Nanobody mutants against a Pedobacter frigoris RNA-binding protein

The nanobody covered a patch of the target built around one helix, with glutamates along it, apolar side chains between them, and a serine and a leucine towards its end. Beside the helix lay two loops and a stretch of strand carrying an aspartate. The target was an RNA-binding protein from Pedobacter frigoris, possibly a single domain of it.

Target sequence: MVKLHVVGFPSHFGEIELLELFSLYVIVDDLYFVTDRNTGLKLGYAFVGLKDEIAADRAIANINGSMIGRNKLKVSLAITRSSK

Starting nanobody: QVQLVESGGGLVQAGGSLRLSCAASGSRYIPDLMGWYRQAPGKERELVAAISASGRNKYYADSVKGRFTISRDNAKNTVYLQMNSLKPEDTAVYYCAAYWRRTLTTYWGQGTQVTVSS

Predicted structure:
């Protein structure tokens, strides 16, 4: 599994909205929004897990730098923790 | 205006099965993605499963993989969640959600209670 770091999406976006976007290009295996440990509030970035590096490269090539309304997405490789 | 109506919830013993349905009305366009969330008391709402407009791309939370199956019937504008091998930890209110990319808008159903007794 290869994980991507995703930021810059509209603040009202949740899992369904990000899944729709990525599903245009790749199959999403895992999806996680980062939240503040103390407040539980979403911090505005997410991790997307994909099968392999080929899927990751396709997702980055098609999504990184793209616009949703006035929001510019940033999609990049994340540091993968060994236990997952 | 878009309306989502869930059905199929109820009380079931552990190891049993339920099938949830959610019918969408009020739009000339099928949703680009439909899915099911759940929320147990005192817990955050979590995405359980989602399915693309074509039905080719599906997502499942790890906790339900192999037990739950999502499907959709675009002629009826309806999404289904087949829940097998149910566990007490699956007890929650299940919400249908539908997303239209053209308007960047997500609509939610009112929820249906699923209770799994041990």
């Amino acid at each position: 599994m290869v994980k991507l770091h995703v930021v810059g999406f509209p603040s009202h976006f949740g899992e369904i909205e990000l899944l729709e976007l990525f599903s245009l290009y790749v199959i999403v295996d895992d999806l996680y929004f980062v939240t503040d440990r103390n407040t539980g509030l979403k911090l505005g970035y997410a991790f997307v897990g994909l099968k392999d590096e080929i899927a990751a490269d396709r997702a980055i090539a098609n999504i990184n730098g793209s616009m949703i309304g006035r929001n510019k997405l940033k999609v990049s490789l994340a540091i993968t923790r060994s236990s997952k | 205006q878009v309306q989502l109506v869930e059905s199929g919830g109820g009380l079931v013993q552990a190891g049993g099965s339920l099938r949830l349905s959610c019918a969408a009305s009020g739009s000339r366009y099928i949703p680009d993605l439909m899915g099911w969330y759940r929320q147990a008391p005192g817990k955050e709402r979590e995405l359980v499963a989602a399915i693309s407009a074509s039905g080719r791309n599906k997502y499942y939370a790890d906790s339900v993989k192999g037990r739950f199956t999502i499907s959709r019937d675009n002629a009826k504008n309806t999404v289904y969640l087949q829940m097998n091998s149910l566990k007490p930890e699956d007890t929650a209110v299940y919400y249908c959600a539908a997303y239209w990319r053209r308007t960047l808008t997500t609509y939610w159903g009112q929820g249906t209670q699923v209770t799994v007794s041990s």

Numbers ran sequentially along each chain as shown, not in an antibody numbering scheme. All structures and outcomes here were computed by a structure prediction model; none was measured in a laboratory.

In the starting model, Y99 and R101 of the nanobody's CDR3 met the helix. Y99 lay on the target's I16, E17 and E20, while R101 formed a salt bridge with E20 and also touched L24. L33 in CDR1 covered I16 and E20, next to D32, whose negative charge sat close to that of E20. In CDR2, N57 hydrogen-bonded to the backbone of S23, and Y59 rested on L19, V28 and D30. Framework residue Y37 held E15 and I16. L104 used its own backbone to hydrogen-bond to H12, and T106 hydrogen-bonded to E17.

Each mutant was compared with the parent, meaning the best design so far, and replaced it only if it came out ahead in the prediction.

1. The first mutant carried D32Y, in CDR1. Predicted binding was much weaker, and the starting design stayed the parent. D32 had touched E20 despite the like charges, so removing its negative charge might have been expected to help. The model found no reliable placement for Y32, so there were no new contacts to read. The far larger tyrosine may simply have been too bulky beside the helix.

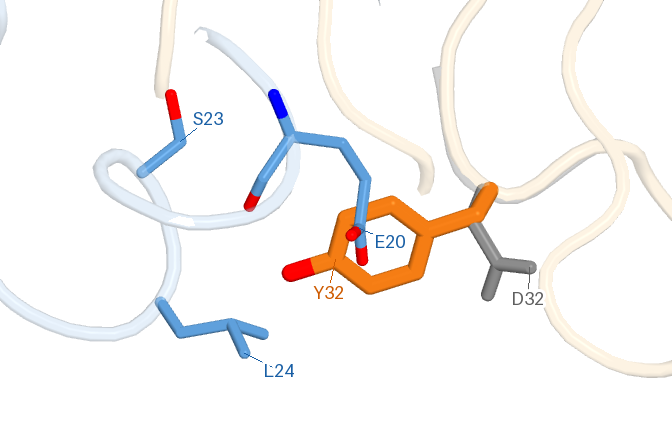
D32Y laid onto the earlier design's pose, with the old side chain in gray, the new one in orange and the target's E20, S23 and L24 in blue. Dashes in these pictures mark polar contacts in a single prediction; the description keeps to bonds found in a majority of the models.

2. The next mutant carried Y99L, in CDR3. Predicted affinity was far lower, so the parent was kept. Y99 had lain across I16, E17 and E20, a mix of apolar and charged surface. L99 could not be placed with confidence. Leucine is apolar but has no aromatic ring, and the loss of that ring is a likely reason for the drop.

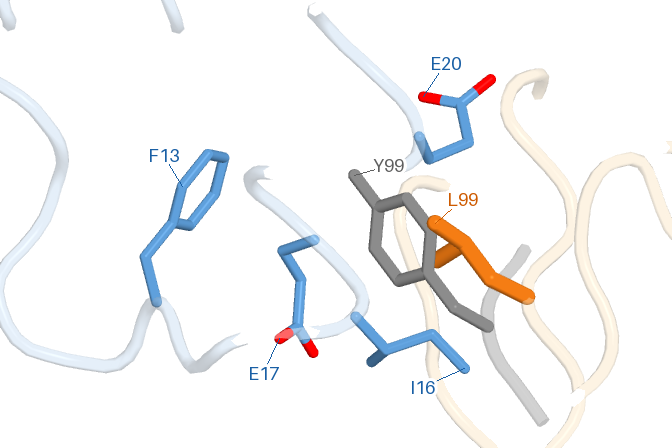
Y99L beside the target's F13, I16, E17 and E20.

3. This mutant joined L33M in CDR1 + A53K in CDR2. It came out ahead in the prediction and became the parent. M33 kept L33's contacts with I16 and E20 and added L19, while neither A53 nor K53 had a steady contact with the target. Elsewhere, Y99 gained F13, L47 lost I16 and Y59 lost V28. The extra apolar contact at 33 may have helped, but the two swaps were never tested apart, so the lysine's share is unknown.

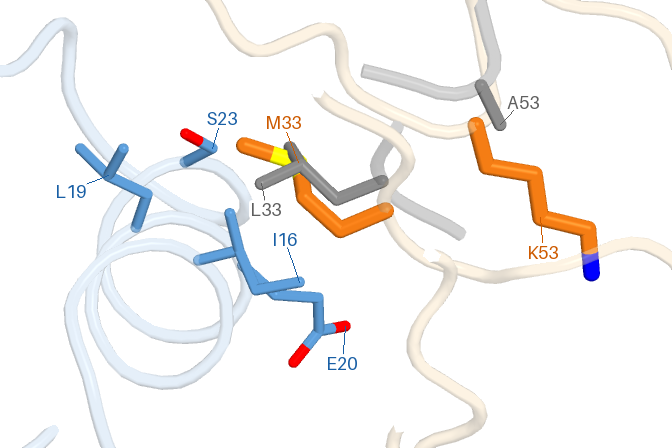
L33M + A53K near the target's I16, L19, E20 and S23.

4. D32S in CDR1 + T106R in CDR3 were made together on the new parent. Predicted binding was about unchanged, and the parent stayed. S32 still touched E20, now without a negative charge. R106 exchanged T106's hydrogen bond to E17 for a salt bridge with it, and also lay on I16. Against that, Y37 lost its packing on E15 and I16, and Y99 lost F13. The new charge pairing was perhaps offset by those losses.

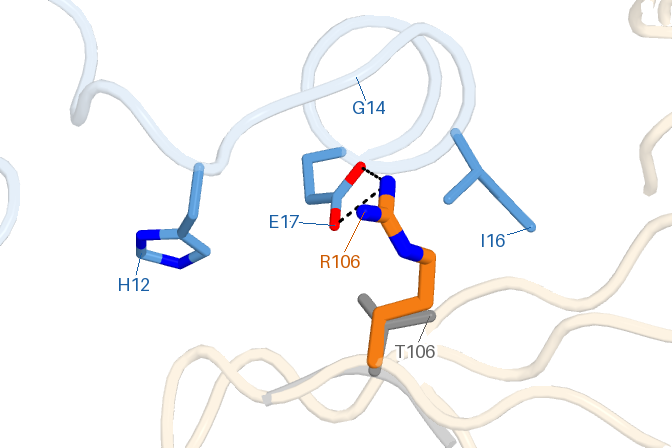
T106R near the target's H12, G14, I16 and E17.

5. N57V in CDR2 + Y99G in CDR3 came next. The pair was predicted to weaken binding severely, and the parent was kept. N57 had hydrogen-bonded to the backbone of S23, which valine's side chain cannot do, and Y99 had covered F13, I16, E17 and E20, which glycine has no side chain to reach. Neither new residue was placed reliably. Both losses could have contributed, and the trial does not divide the blame.

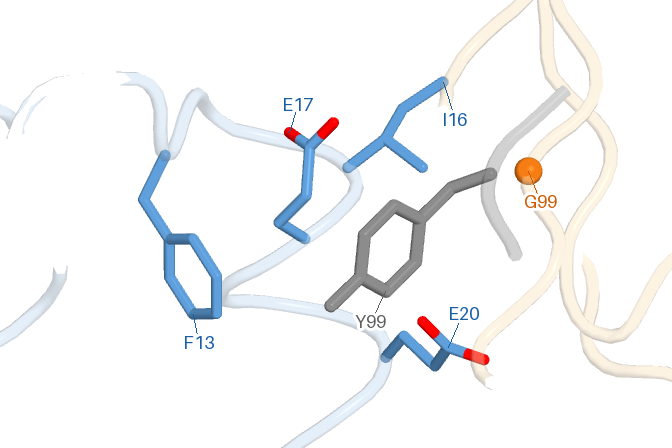
Y99G beside the target's F13, I16, E17 and E20.

6. Y99F was tried alone in CDR3. Predicted binding was about the same, so the parent was not replaced. F99 touched the same four target residues as Y99 had: F13, I16, E17 and E20. The swap removed only the hydroxyl group, which suggests that the aromatic ring mattered at this position and the hydroxyl did not.

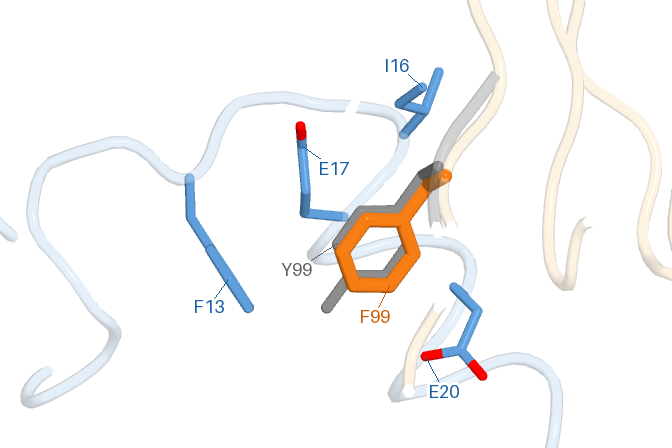
Y99F beside the target's F13, I16, E17 and E20.

7. S52I + Y59V changed two CDR2 positions. Predicted binding was reduced, and the parent stayed. S52 had made no steady contact, whereas I52 lay against S23 and L24. V59 kept the one contact Y59 had in this parent, with L19. On contacts alone the mutant should not have lost, so the listed contacts do not explain the result.

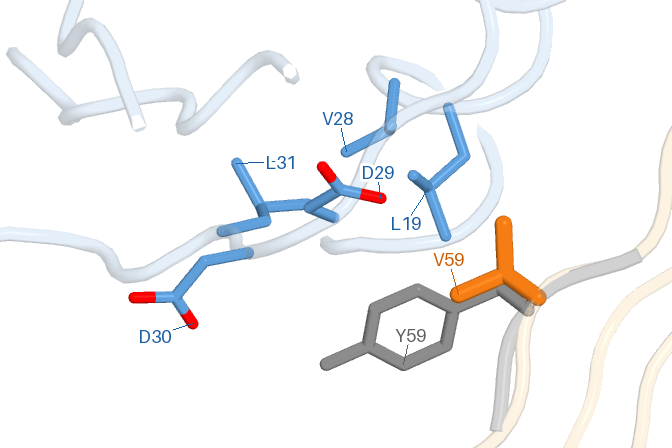
Y59V near the target's L19, V28, D29, D30 and L31.

8. S52N was made alone in CDR2. Predicted binding was stronger, and the mutant became the parent. N52 made only a glancing contact with S23, where S52 had made none that was steady. Nearby, N57 gained a hydrogen bond to the backbone of V26. Being a single swap, S52N can take the credit. A larger polar side chain may suit the polar surface around S23, though the direct contact was slight.

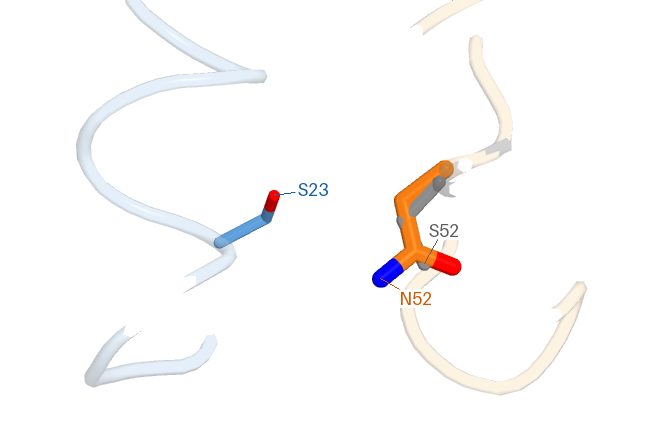
S52N near the target's S23.

9. M33R in CDR1 + T106Y in CDR3 followed. Predicted affinity was far lower, and the parent was kept. M33 had covered I16, L19 and E20, and T106 had hydrogen-bonded to E17. The model settled on no dependable position for either replacement. Arginine could in principle have paired with E20, but a charged side chain may be a poor match for I16 and L19. T106Y may also have played a part.

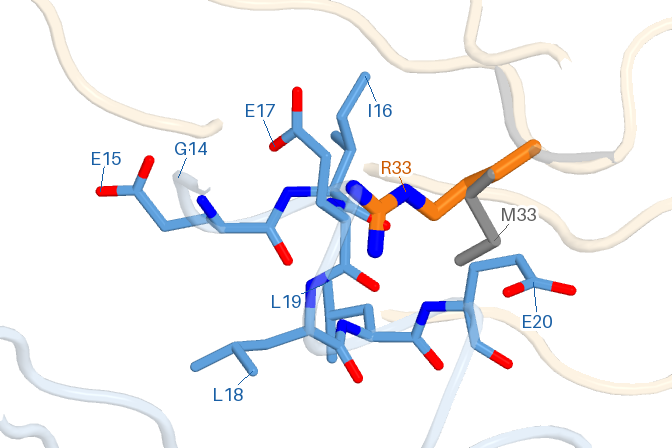
M33R laid onto the earlier design's pose, with the target's G14, E15, I16, E17, L18, L19 and E20.

10. The mutant with Y59R in CDR2 + Y99S in CDR3 came out far behind in the prediction, leaving the parent in place. Y59 had rested on L19, V28 and D30, and Y99 on I16, E17 and E20. Neither R59 nor S99 had a trustworthy pose. Arginine's charge is opposite to that of D30, so charge alone would not predict trouble there. The loss of the ring at 99 is a plausible cause, as with Y99L, but Y59R was not tested alone.

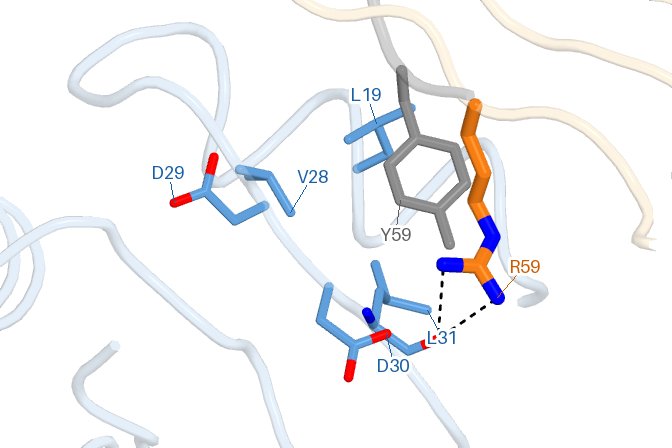
Y59R near the target's L19, V28, D29, D30 and L31.

11. M33N in CDR1 + Y59Q in CDR2 were combined. Predicted binding was much weaker, and the parent remained. Yet hydrogen bonds were added: N33 to the backbone of I16, Q59 to the backbones of V28 and L31, and N57 to S23. N33 no longer touched L19, and Q59 no longer packed on V28. Polar side chains replacing apolar and aromatic ones may have cost more than the new hydrogen bonds returned.

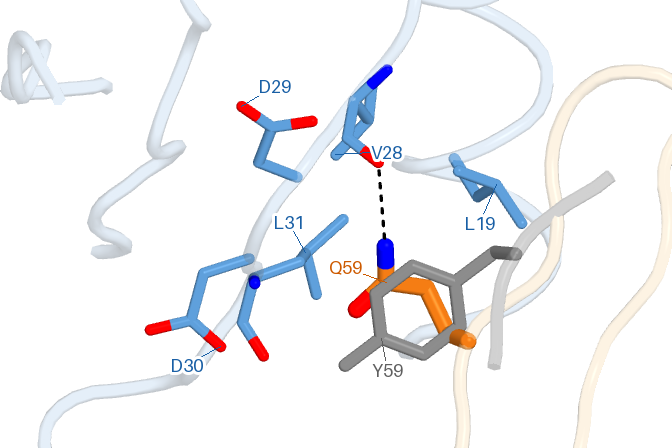
Y59Q near the target's L19, V28, D29, D30 and L31.

12. The next pair was M33V in CDR1 + R101G in CDR3. It was predicted to weaken binding greatly, and the parent was kept. V33 touched the same residues as M33: I16, L19 and E20. G101 lost the salt bridge with E20 and the contact with L24, leaving only a faint touch on E20. Y37 also let go of E15 and the backbone of I16, and N57 moved a hydrogen bond from the backbone of S23 to that of V28. The lost charge pair is the likelier cause, though the swaps were not separated.

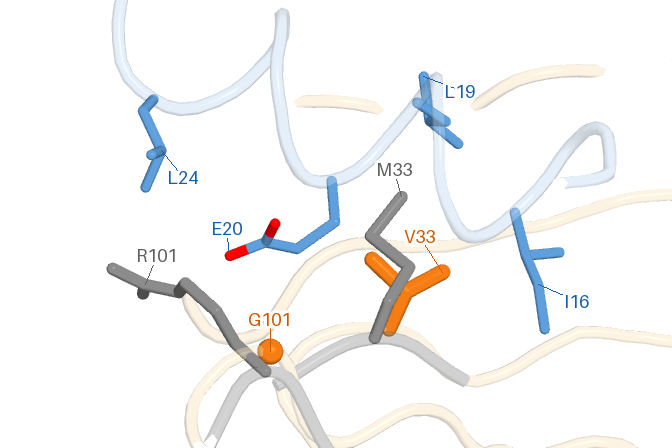
M33V + R101G near the target's I16, L19, E20 and L24.

13. N52K in CDR2 + A97P in CDR3 were made together. Predicted affinity was much lower, and the parent held its place. Both new residues gained contact, K52 with S23 and P97 with I16, where N52 and A97 had made only marginal ones. But N57 lost its packing on S23 and its hydrogen bonds to the backbones of S23 and V26. Losing those polar contacts may have outweighed the gains, whichever swap caused it.

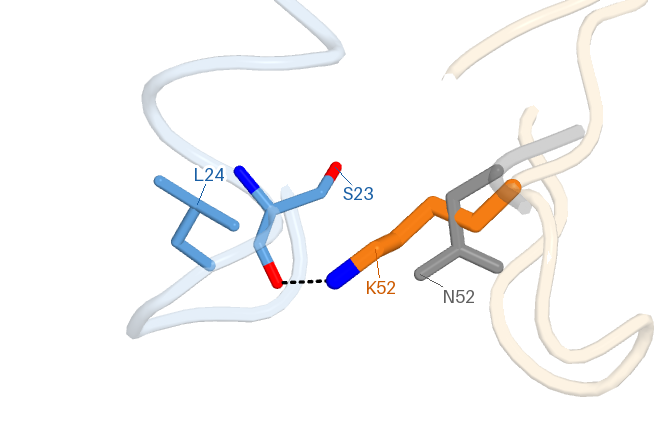
N52K near the target's S23 and L24.

14. D32E in CDR1 + R101G in CDR3 came next. Predicted binding was weaker, and the parent stayed. E32 kept the negative charge and still touched E20. G101 had no steady contact at all, so the salt bridge with E20 and the packing on L24 were gone. Losing the positive charge facing E20 probably mattered, but D32E cannot be cleared of a share.

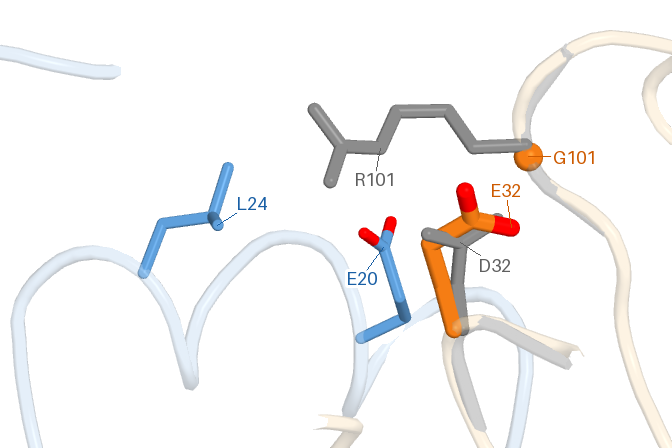
D32E + R101G near the target's E20 and L24.

15. Y99K + R101N changed two CDR3 positions. Predicted binding was far weaker, and the parent was kept. K99 formed a salt bridge with E20 but lost Y99's packing on I16, E17 and E20, while N101 only brushed E20. The nanobody also shifted on the target: D32 lost E20 and Y37 lost E15, while L47 gained I16 and N57 found new hydrogen bonds to S23 and the backbone of V28. Moving the positive charge to 99 apparently did not make up for losing the ring there and the arginine at 101.

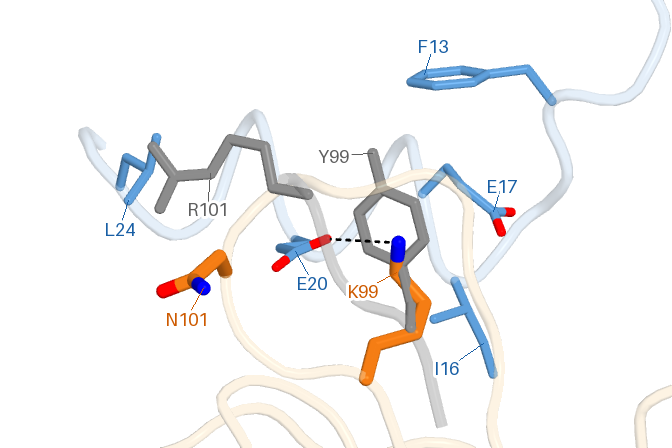
Y99K + R101N near the target's F13, I16, E17, E20 and L24.

16. M33A in CDR1 + Y99R in CDR3 were paired. The mutant came out behind in the prediction, so the parent remained. A33 touched only E20, having lost I16 and L19. R99 formed a salt bridge with E20 and lay on F13 and E17, but gave up I16. Y59 also lost L19, and L104 lost its backbone hydrogen bond to H12, although N52 and N57 gained contacts around S23 and V28. Lost apolar and aromatic contact may explain the drop, without showing which swap was responsible.

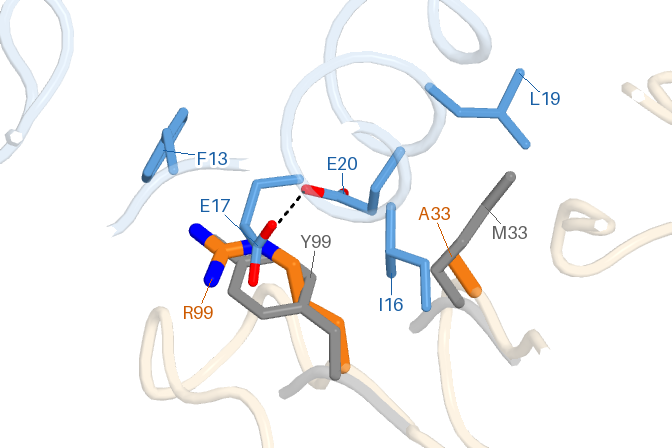
Y99R + M33A near the target's F13, I16, E17, L19 and E20.

17. L104G + T105E were both in CDR3. Predicted binding was about unchanged, and the parent was not replaced. G104 lost the backbone hydrogen bond to H12 and the packing on I68, and neither T105 nor E105 made a steady contact. Elsewhere, Y59 gained L31 and K65 hydrogen-bonded to the backbone of D29, while D62 came close to the like-charged D30. The gains may have balanced the losses at this edge.

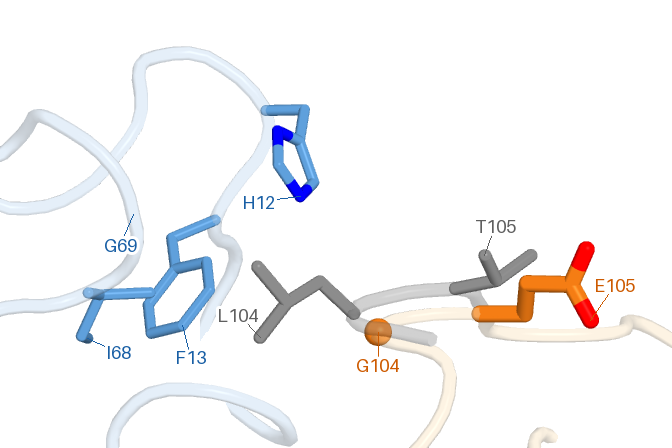
L104G + T105E near the target's H12, F13, I68 and G69.

18. M33A in CDR1 + Y59H in CDR2 were made together. Predicted binding was improved, and the mutant became the parent. A33 kept I16 and E20 but gave up L19. H59 exchanged L19 and V28 for L31, kept D30, and hydrogen-bonded to the backbone of L31. A50 now touched I16, N52 packed on S23 and N57 reached L19, though Y37 and N57 each lost a backbone hydrogen bond. The smaller alanine may have let neighbours settle closer, but the swaps were not tested apart.

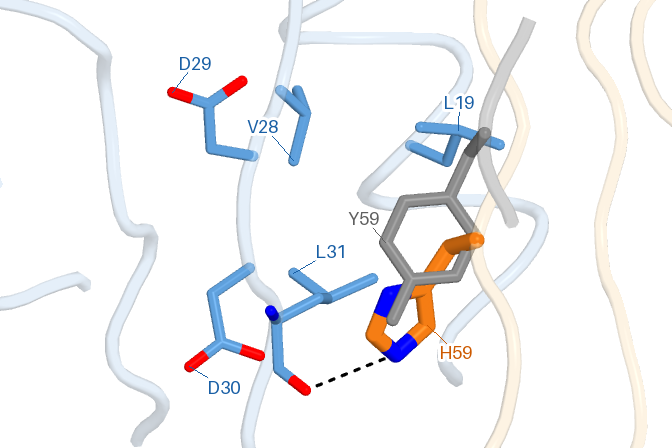
Y59H near the target's L19, V28, D29, D30 and L31.

This last mutant was the best design overall. It carried L33A, S52N, A53K and Y59H relative to the start, and its predicted binding was far stronger than the starting design's.

Final nanobody: QVQLVESGGGLVQAGGSLRLSCAASGSRYIPDAMGWYRQAPGKERELVAAINKSGRNKHYADSVKGRFTISRDNAKNTVYLQMNSLKPEDTAVYYCAAYWRRTLTTYWGQGTQVTVSS

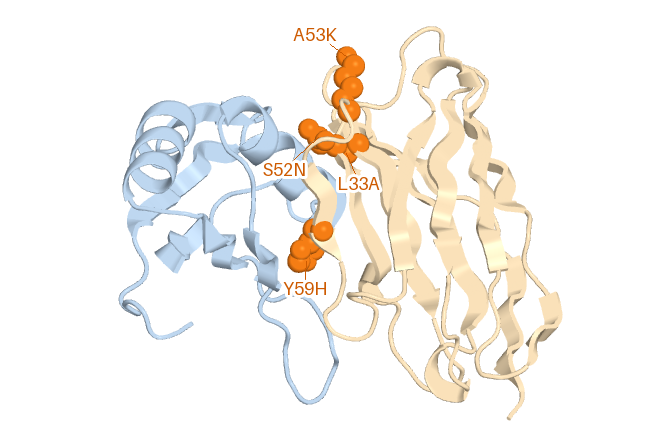
The whole final complex, with the target in pale blue, the nanobody in pale orange and the side chains that differ from the start as orange spheres.

What this target wants, as far as the predictions go, is an aromatic ring on the helix, a positive charge by E20 and a polar CDR2 over S23. The clearest position was 99, against F13, I16, E17 and E20. Tyrosine and phenylalanine were predicted to serve equally well, and leucine alone was much worse. Glycine, serine, lysine and arginine also fell behind, though each came with a second swap.

At 101, the predictions favoured arginine, paired with E20 and touching L24. Every mutant that lost it fell behind, but always alongside another change. At 33, facing I16 and E20, small or medium apolar side chains appeared in both improved pairs. Arginine and asparagine sat in much weaker ones, and valine and alanine also appeared in losing pairs, so the partner swap clearly matters.

In CDR2, asparagine at 52 was favoured on its own evidence, while isoleucine and lysine there came with losses in pairs. N57 is worth keeping for its hydrogen bonds around S23, V26 and V28, though its only swap was tested alongside Y99G. At 59, histidine did well beside D30 and L31, but only together with M33A. Valine, arginine and glutamine were in mutants that fell behind.

Other positions looked more forgiving. Tyrosine at 32 is best avoided, while serine there was tolerated alongside T106R, and L104G + T105E changed little. More broadly, the predictions advise against trading the ring at 99 for a charge, or counting added hydrogen bonds as gains without checking what was lost to make them.